User: The target is NuoE, a subunit of bacterial NADH-quinone oxidoreductase, and the binder is an 84-residue miniprotein.

Target sequence: MCNCGEKVQDMRYVTLDKMLDKYRDTNGKIIPALQETQDIFGYIPEDAIKMIASTLKIPSSEVYGVVTFYGQFHLQVRGKNIIRVCTGTACHVQGGGKILESINKTLGLAGGNMTTEDLLFTVEPVACLGACGMAPVIMVNEDAYGRVSPDDVPEILARYREKDGEEKCIA

Starting binder: GPEEEEYEELDEILWEPYYLHKEIMRMVESGSRDSRKKRRLKRRFERIMRKFDRLREKYKYSKNKKFLENMYRNFKSNEAYFNQ

Here is the predicted structure of the unmutated complex.
């Protein structure tokens, strides 16, 4: 099902507003408010910070401070698909570094950028995925891919572009 | 209920570490060598660490276990300031 009306109205803010109703008569529930906000958006937008602050009667600068201090809350958008790539020593010997290079090349990521401009992918290097026997291993969301060669990467990632395209409106 | 109590306790342990960290950073950034204040900050740090230890044990099977462990790890990193 396609929703081409996002530019006119972002339904995630409607969802957020309804969610915040349950906190209007309570004090100090910032953690569940932030957690649910991040579940809705994938990160904490500045406008959401303002809504949370207003609802909980906390200065927005204090909400911002909490979000920036604790690394579990993200102030910046993360891509729809999260690619985890093992960069630990064991995986590096099996070619894990070349896999990360192929991912960055395939996605056009440079200069330490970890999220594509179209917001479709975020790349997270991790020390170990726990599947070194199948190295090199990558995960896309919950999907694990073992014994990946650099040449496999574009095809693997293309699957997630095709699935996303099916959900977009046809102009 | 029990879930509301959990979030109340997590909310309480969220703010104290944040404010103490800000005070530690002010000491670092100013180059302050005020040993009396550093000792008071250390006592607060140790008290908060004990509160973390209690809550980590109490909520070791909670859906918020990972969140609580991450808060603890983040706050524990301030220990380096007191070991100098």
């Amino acid at each position: 099902m396609c929703n081409c009306g996002e530019k006119v109205q972002d339904m995630r803010y409607v969802t957020l507003d309804k969610m915040l109703d349950k906190y209007r008569d309570t004090n100090g529930k910032i953690i569940p408010a932030l957690q649910e906000t991040q579940d809705i958006f994938g990160y904490i937008p500045e406008d959401a910070i303002k809504m949370i602050a207003s609802t909980l009667k906390i200065p927005s600068s204090e909400v911002y401070g909490v979000v920036t201090f604790y690394g579990q809350f993200h102030l910046q958008v993360r891509g729809k698909n999260i690619i985890r790539v093992c960069t630990g020593t064991a995986c590096h010997v099996q070619g894990g570094g070349k896999i990360l290079e192929s991912i960055n090349k395939t996605l056009g990521l440079a200069g330490g950028n970890m999220t594509t401009e179209d917001l479709l992918f975020t790349v997270e290097p991790v020390a170990c995925l726990g599947a070194c026997g199948m190295a090199p291993v990558i995960m896309v969301n919950e999907d694990a891919y073992g014994r990946v060669s650099p040449d496999d990467v574009p095809e693997i990632l293309a699957r997630y572009r095709e699935k996303d395209g099916e959900e977009k409106c046809i102009a | 209920g029990p879930e509301e109590e959990e979030y109340e306790e997590l909310d309480e342990i969220l703010w104290e570490p944040y404010y103490l960290h800000k005070e530690i950073m002010r000491m670092v950034e100013s180059g302050s060598r005020d040993s009396r204040k550093k000792r008071r900050l250390k006592r607060r740090f140790e008290r908060i660490m004990r509160k973390f230890d209690r809550l980590r044990e109490k909520y070791k099977y909670s859906k918020n276990k990972k969140f609580l462990e991450n808060m603890y790890r983040n706050f524990k990193s301030n220990e380096a300031y007191f070991n100098q």

Where do they meet?

Expert: The binder's first and third helices cover target Ile30, Ile31, Pro32, Val66 and Phe69, all in helices, and a loop running from Tyr70 to Phe73. Target Lys29, Gln35 and Glu62 add polar groups. All structures and binding changes here are computed predictions, not observations.

User: Each round alters the current lead, initially the starting binder. First comes tyrosine in place of Leu14, which packs against target Ile30, Ile31, Val66 and Tyr70. Does it reduce binding?

Expert: Yes, predicted binding falls, and no reliable pose emerges. The aromatic ring is probably too bulky for this hydrophobic pocket.

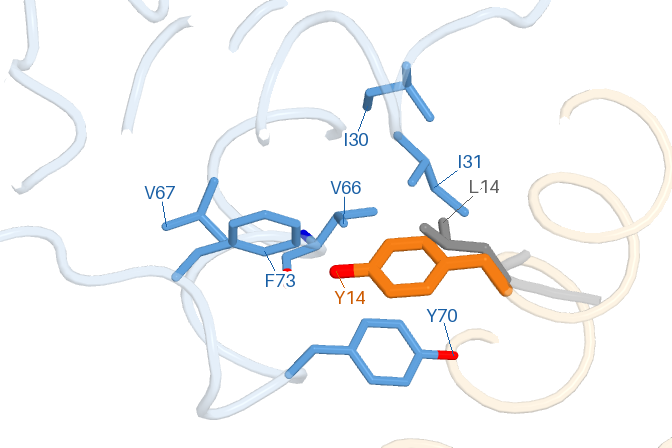
Tyrosine (orange) in place of Leu14 (gray), overlaid on the lead's pose, with target Ile30, Ile31, Val66 and Tyr70 (blue). In every panel, a dashed line is a polar contact in that particular model; the text follows the consensus of the predictions, so the two can differ.

User: Next are isoleucine in place of Glu8, asparagine in place of Lys22 and histidine in place of Phe67. Glu8 pairs with target Lys29, Lys22 grazes target Glu62, and Phe67 rests on target Ile31, Gln72 and Phe73. Better or worse?

Expert: Worse, by prediction, with an uncertain pose. Histidine may suit that largely nonpolar patch poorly, but the three effects cannot be separated.

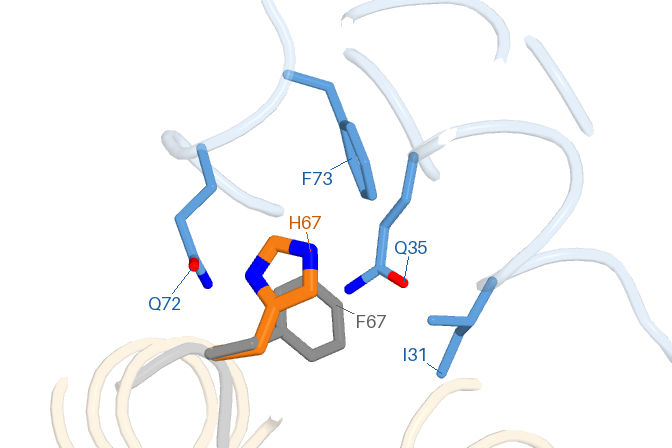
Histidine in place of Phe67, overlaid on the lead's pose, with target Ile31, Gln72 and Phe73.

User: Does aspartate in place of Glu8, the partner of target Lys29, raise, lower or preserve binding?

Expert: It preserves predicted binding. The shorter acid still makes the salt bridge, which likely explains the tie. The lead keeps Glu8.

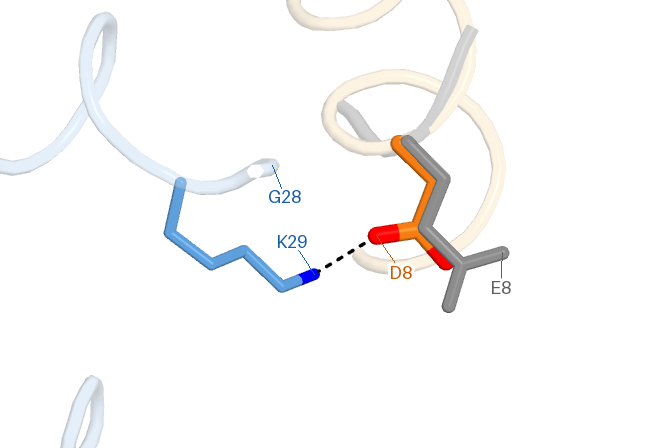
Aspartate in place of Glu8, with the earlier binder superimposed, beside target Gly28 and Lys29.

User: Asn74 hydrogen-bonds to the backbone of target Phe69. Does serine in place of Asn74 reduce binding?

Expert: No, predicted binding increases, and this becomes the current lead. Ser74 nestles against target Phe69 and Tyr70, though binder Asp11 loses its hydrogen bond to the target Ile30 backbone. A smaller side chain may let the third helix sit closer.

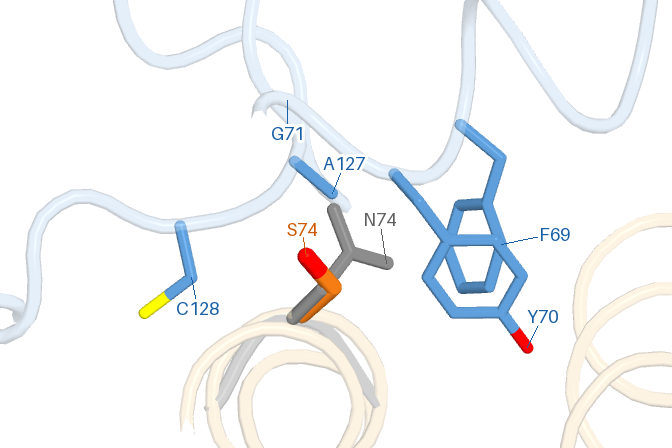
Serine in place of Asn74, with the earlier binder superimposed, beside target Phe69, Tyr70 and Gly71.

User: In this lead, Glu8 has no lasting target contact. Would leucine in place of Glu8 bind better or worse?

Expert: Neither; the prediction is about the same, so the lead stands. Leu8 only brushes target Asn27, and binder Phe67 gains a backbone hydrogen bond with target Gln72. Position 8 seems peripheral, its charge dispensable.

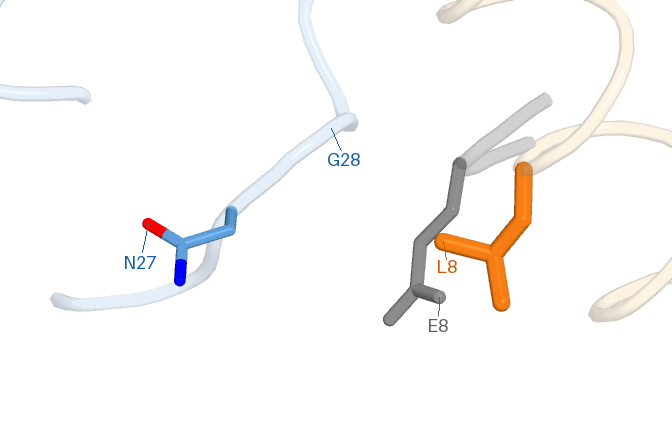
Leucine in place of Glu8, near target Asn27 and Gly28.

User: What does alanine in place of Leu14 do, in the pocket of target Ile30, Ile31, Val66 and Tyr70?

Expert: It lowers predicted binding. Ala14 keeps a backbone hydrogen bond with target Tyr70 but packs only against Ile31. Binder Asp11 gains backbone partners, apparently too little to offset an underfilled pocket. With tyrosine also worse, the pocket seems selective for size.

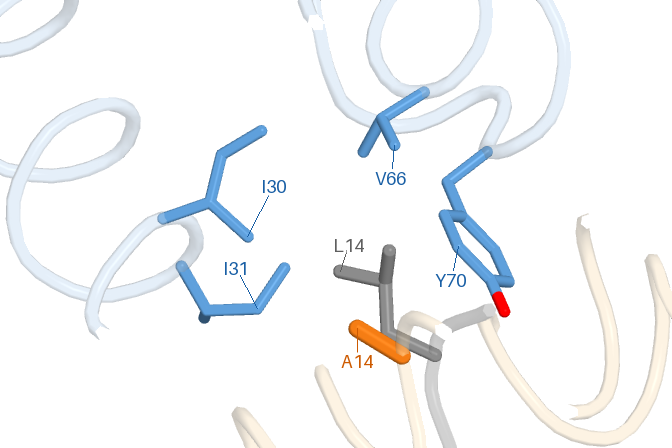
Alanine in place of Leu14, among target Ile30, Ile31, Val66 and Tyr70.

User: Take phenylalanine in place of Tyr7, proline in place of Ile24 and arginine in place of Phe75. Tyr7 lies on target Ile31 and Pro32, while Ile24 skims target Thr89 and Phe75 skims target Phe69. Do they reduce binding?

Expert: Yes, predicted binding drops sharply, leaving no dependable pose. Proline could disrupt the first helix, though it is not tested alone.

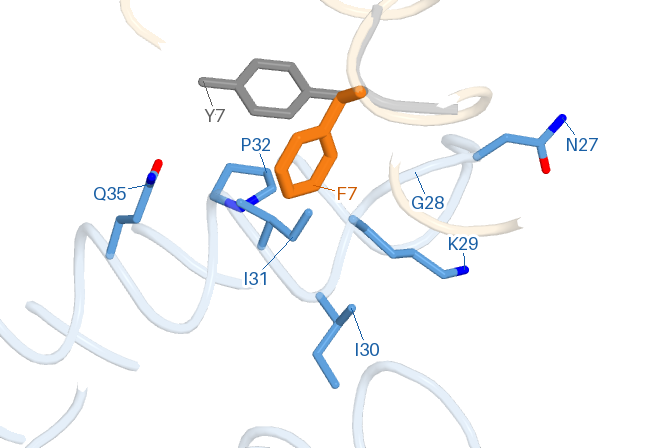
Phenylalanine in place of Tyr7, overlaid on the lead's pose, with target Ile31, Pro32 and Gln35.

User: Asn78 hydrogen-bonds to target Thr89. Would aspartate in place of Asn78 do better or worse?

Expert: Better, in the model, making it the current lead. Asp78 gives up that bond and only grazes target Phe69, so its own contacts do not explain the gain. Binder Ser74 now bonds to the target Phe69 backbone, and binder Phe67 makes a backbone bond with target Gln72, suggesting a better-seated third helix.

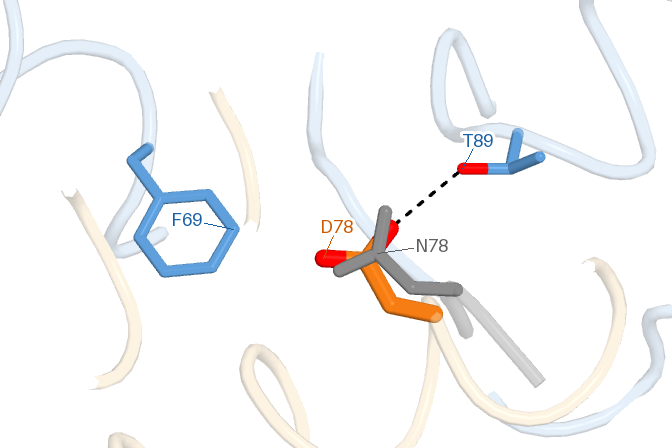
Aspartate in place of Asn78, near target Phe69 and Thr89.

User: Now glutamate in place of Leu14, lysine in place of Asn64 and alanine in place of Ser77. Leu14 fills its pocket, Asn64 lightly touches target Gln35, and Ser77 has no steady partner. Is binding raised, lowered or preserved?

Expert: Lowered, as predicted by the model. Glu14 hydrogen-bonds to the backbone of target Ile30 and Ile31 but stops packing against Val66 and Tyr70. Lys64 holds no contact, and Ala77 skims target Ala127. Burying a charge is plausibly costly, though the other substitutions may contribute.

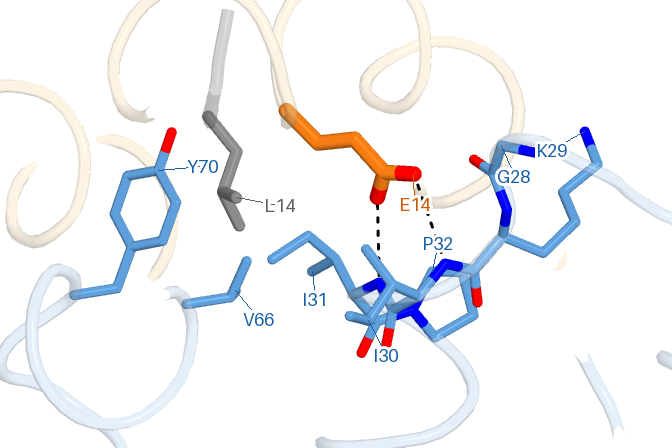
Glutamate in place of Leu14, with target Ile30, Ile31, Val66 and Tyr70.

User: Does methionine in place of Tyr7, over target Ile31 and Pro32, reduce binding?

Expert: No, predicted binding holds, and the lead keeps tyrosine. Met7 covers the same residues, and binder Lys66 gains a salt bridge with target Glu142. Nonpolar coverage seems to matter more here than an aromatic ring.

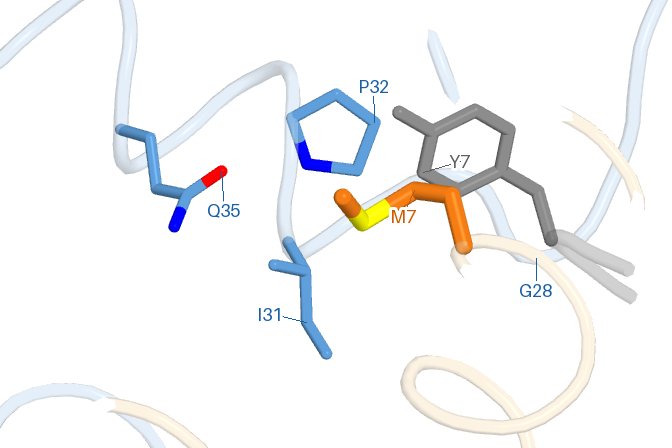
Methionine in place of Tyr7, against target Ile31 and Pro32.

User: Would lysine in place of Asn64 alone, changing that light contact with target Gln35, be better or worse?

Expert: Worse, the model predicts. Lys64 finds no steady partner, although losing so faint a contact hardly explains the result. The earlier decline with Glu14 therefore cannot be pinned on glutamate alone.

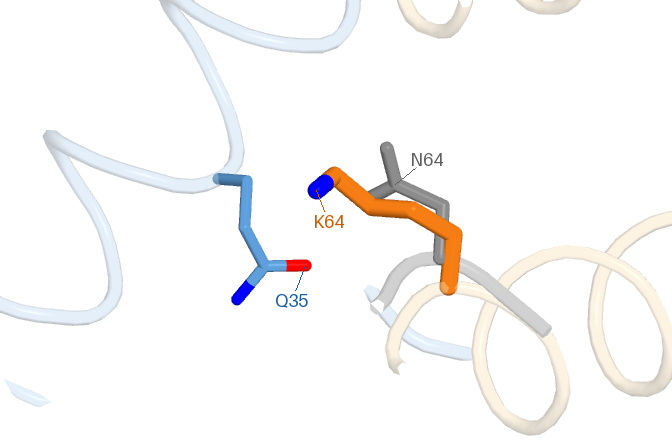
Lysine in place of Asn64, near target Gln35.

User: Consider asparagine in place of Tyr7, tyrosine in place of Met25 and arginine in place of Phe67. Tyr7 and Phe67 both press on target Ile31, while Met25 has no stable contact. What happens to binding?

Expert: The prediction is far lower, with no trustworthy pose. Turning both neighbors of target Ile31 polar probably strips its hydrophobic cover, but no single cause is isolated.

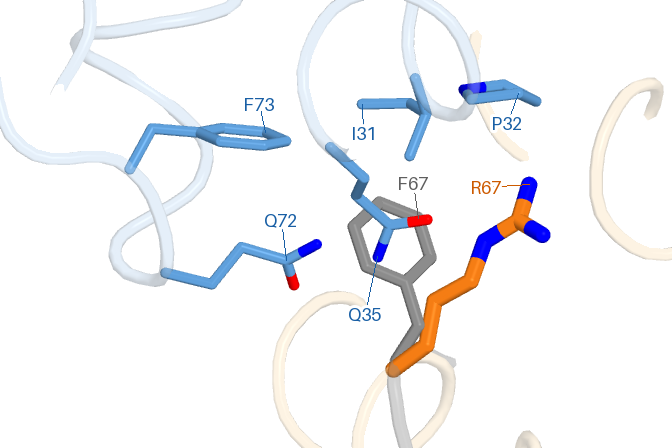
Arginine in place of Phe67, with target Ile31, Gln72 and Phe73.

User: Next, alanine in place of Leu10, glutamate in place of Asp11 and proline in place of Asp78. Leu10 grazes target Ile31, and Asp78 grazes target Phe69. Asp11 lies on target Gly28 and Lys29 and bonds to the Ile30 and Ile31 backbone. Does this reduce binding?

Expert: Yes, the predicted loss is large. Glu11 keeps the aspartate's contacts, but Ala10 and Pro78 have no steady partners. Binder Tyr7 slips off target Ile31, and binder Trp15 off target Ile58. Proline distorting the third helix is one possible cause, thinner packing at position 10 another.

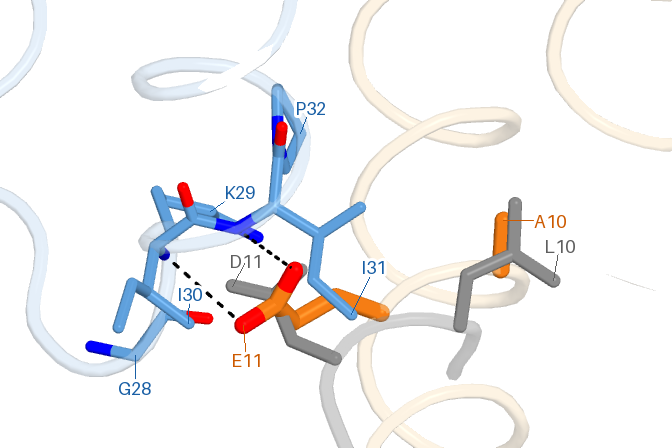
Glutamate in place of Asp11 and alanine in place of Leu10, beside target Gly28 through Pro32.

User: How about leucine in place of Tyr18, lysine in place of Phe67 and isoleucine in place of Ser74? Tyr18 covers target Gly65, Val66 and Phe69; Phe67 meets target Ile31, Gln72 and Phe73; Ser74 sits against target Phe69 and Tyr70. Better or worse?

Expert: Far worse, by prediction. Leu18 keeps the same partners, but Lys67 retains only target Ile31. Ile74 reaches target Cys128 while losing the hydrogen bond to the Phe69 backbone. A weakened grip on the target's loop may be responsible, though the substitutions are not separated.

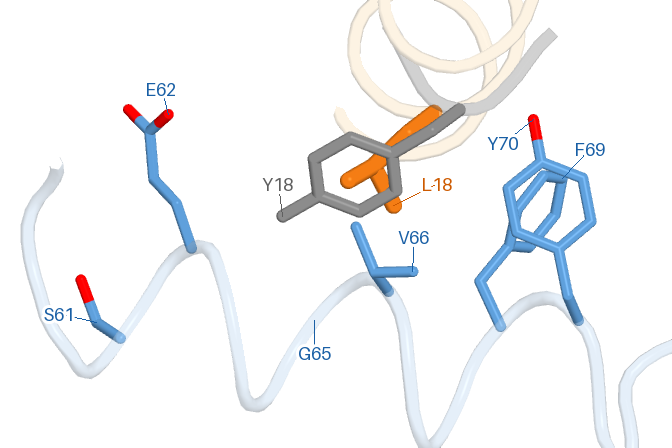
Leucine in place of Tyr18, against target Gly65, Val66 and Phe69.

User: Take glutamate in place of Asp11, glycine in place of Pro17 and arginine in place of Met27. Asp11 bonds to the target Ile30 and Ile31 backbone, Pro17 brushes target Phe69 and Tyr70, and Met27 has no steady contact. Do they raise, lower or preserve binding?

Expert: They raise predicted binding, and all three enter the current lead. Glu11 keeps those bonds and also packs against both isoleucines. Gly17 still touches only lightly, and Arg27 has no partner. Binder Tyr18 gains a backbone hydrogen bond with target Tyr70, and binder Ser74 bonds to the target Gly71 backbone. Removing proline may relax the first helix. Glu11 also appears in a much poorer variant, so it cannot simply take the credit.

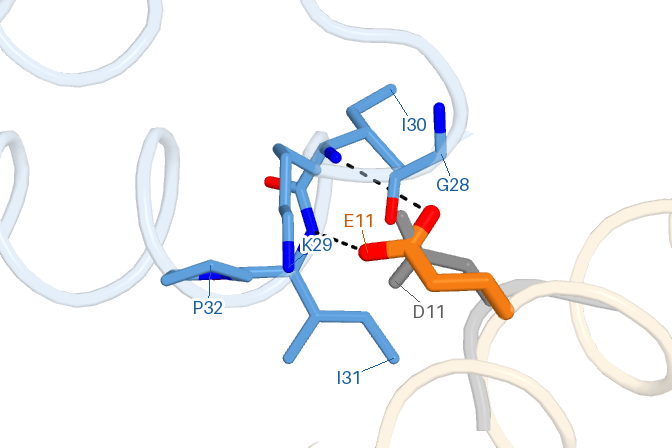
Glutamate in place of Asp11, beside target Gly28, Lys29, Ile30 and Ile31.

User: Try leucine in place of Ser74, phenylalanine in place of Ser77 and arginine in place of Ala80. Only Ser74 steadily engages the target, bonding to the Phe69 and Gly71 backbone. Does this reduce binding?

Expert: Yes, predicted binding declines. Leu74 packs only on target Tyr70, Phe77 and Arg80 find no partners, and binder Glu11 loses its hold on target Ile31. The missing serine hydroxyl is a plausible cause, though not an isolated one.

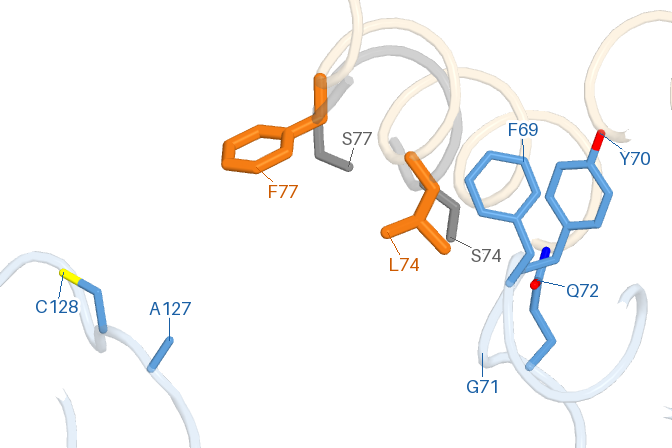
Leucine in place of Ser74 and phenylalanine in place of Ser77, near target Phe69, Tyr70 and Gly71.

User: Which design is best overall?

Expert: The current lead, carrying Glu11, Gly17, Arg27, Ser74 and Asp78. It is predicted to bind far better than the start, with a confidently modelled interface.

Final binder: GPEEEEYEELEEILWEGYYLHKEIMRRVESGSRDSRKKRRLKRRFERIMRKFDRLREKYKYSKNKKFLENMYRSFKSDEAYFNQ

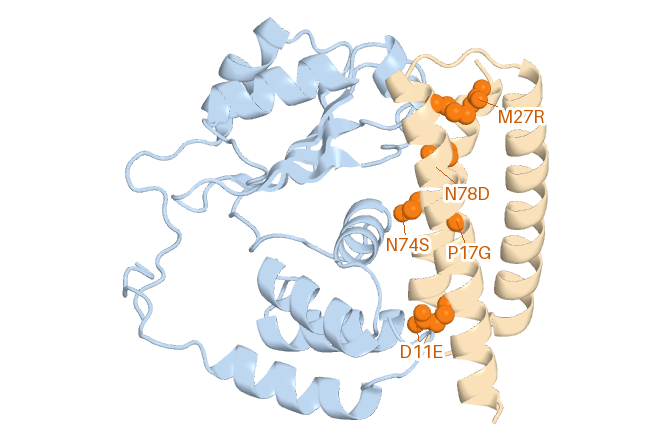
The final complex, with the target pale blue, the binder pale orange and side chains that differ from the start as orange spheres.

User: What does this target want from a binder?

Expert: The predictions favor hydrophobic cover around target Ile30, Ile31 and Val66. That means leucine at binder position 14, tyrosine or methionine at 7, and probably phenylalanine at 67, which is only ever changed alongside other residues. Binder Trp15, Tyr18 and Met71 extend that surface, while binder Tyr19 and Lys22 engage target Glu62.

They also favor polar groups that reach the target's backbone: an acid at binder position 11 for Ile30 and Ile31, and a small serine at 74 for Phe69 and Gly71. Aspartate is preferred to asparagine at 78, and position 8 is tolerant.

Avoid a much larger or smaller residue at 14, and lysine at 64. On weaker evidence from combined substitutions, avoid charge at 14, polar residues at 67, bulky hydrophobic residues at 74 and new prolines within the helices.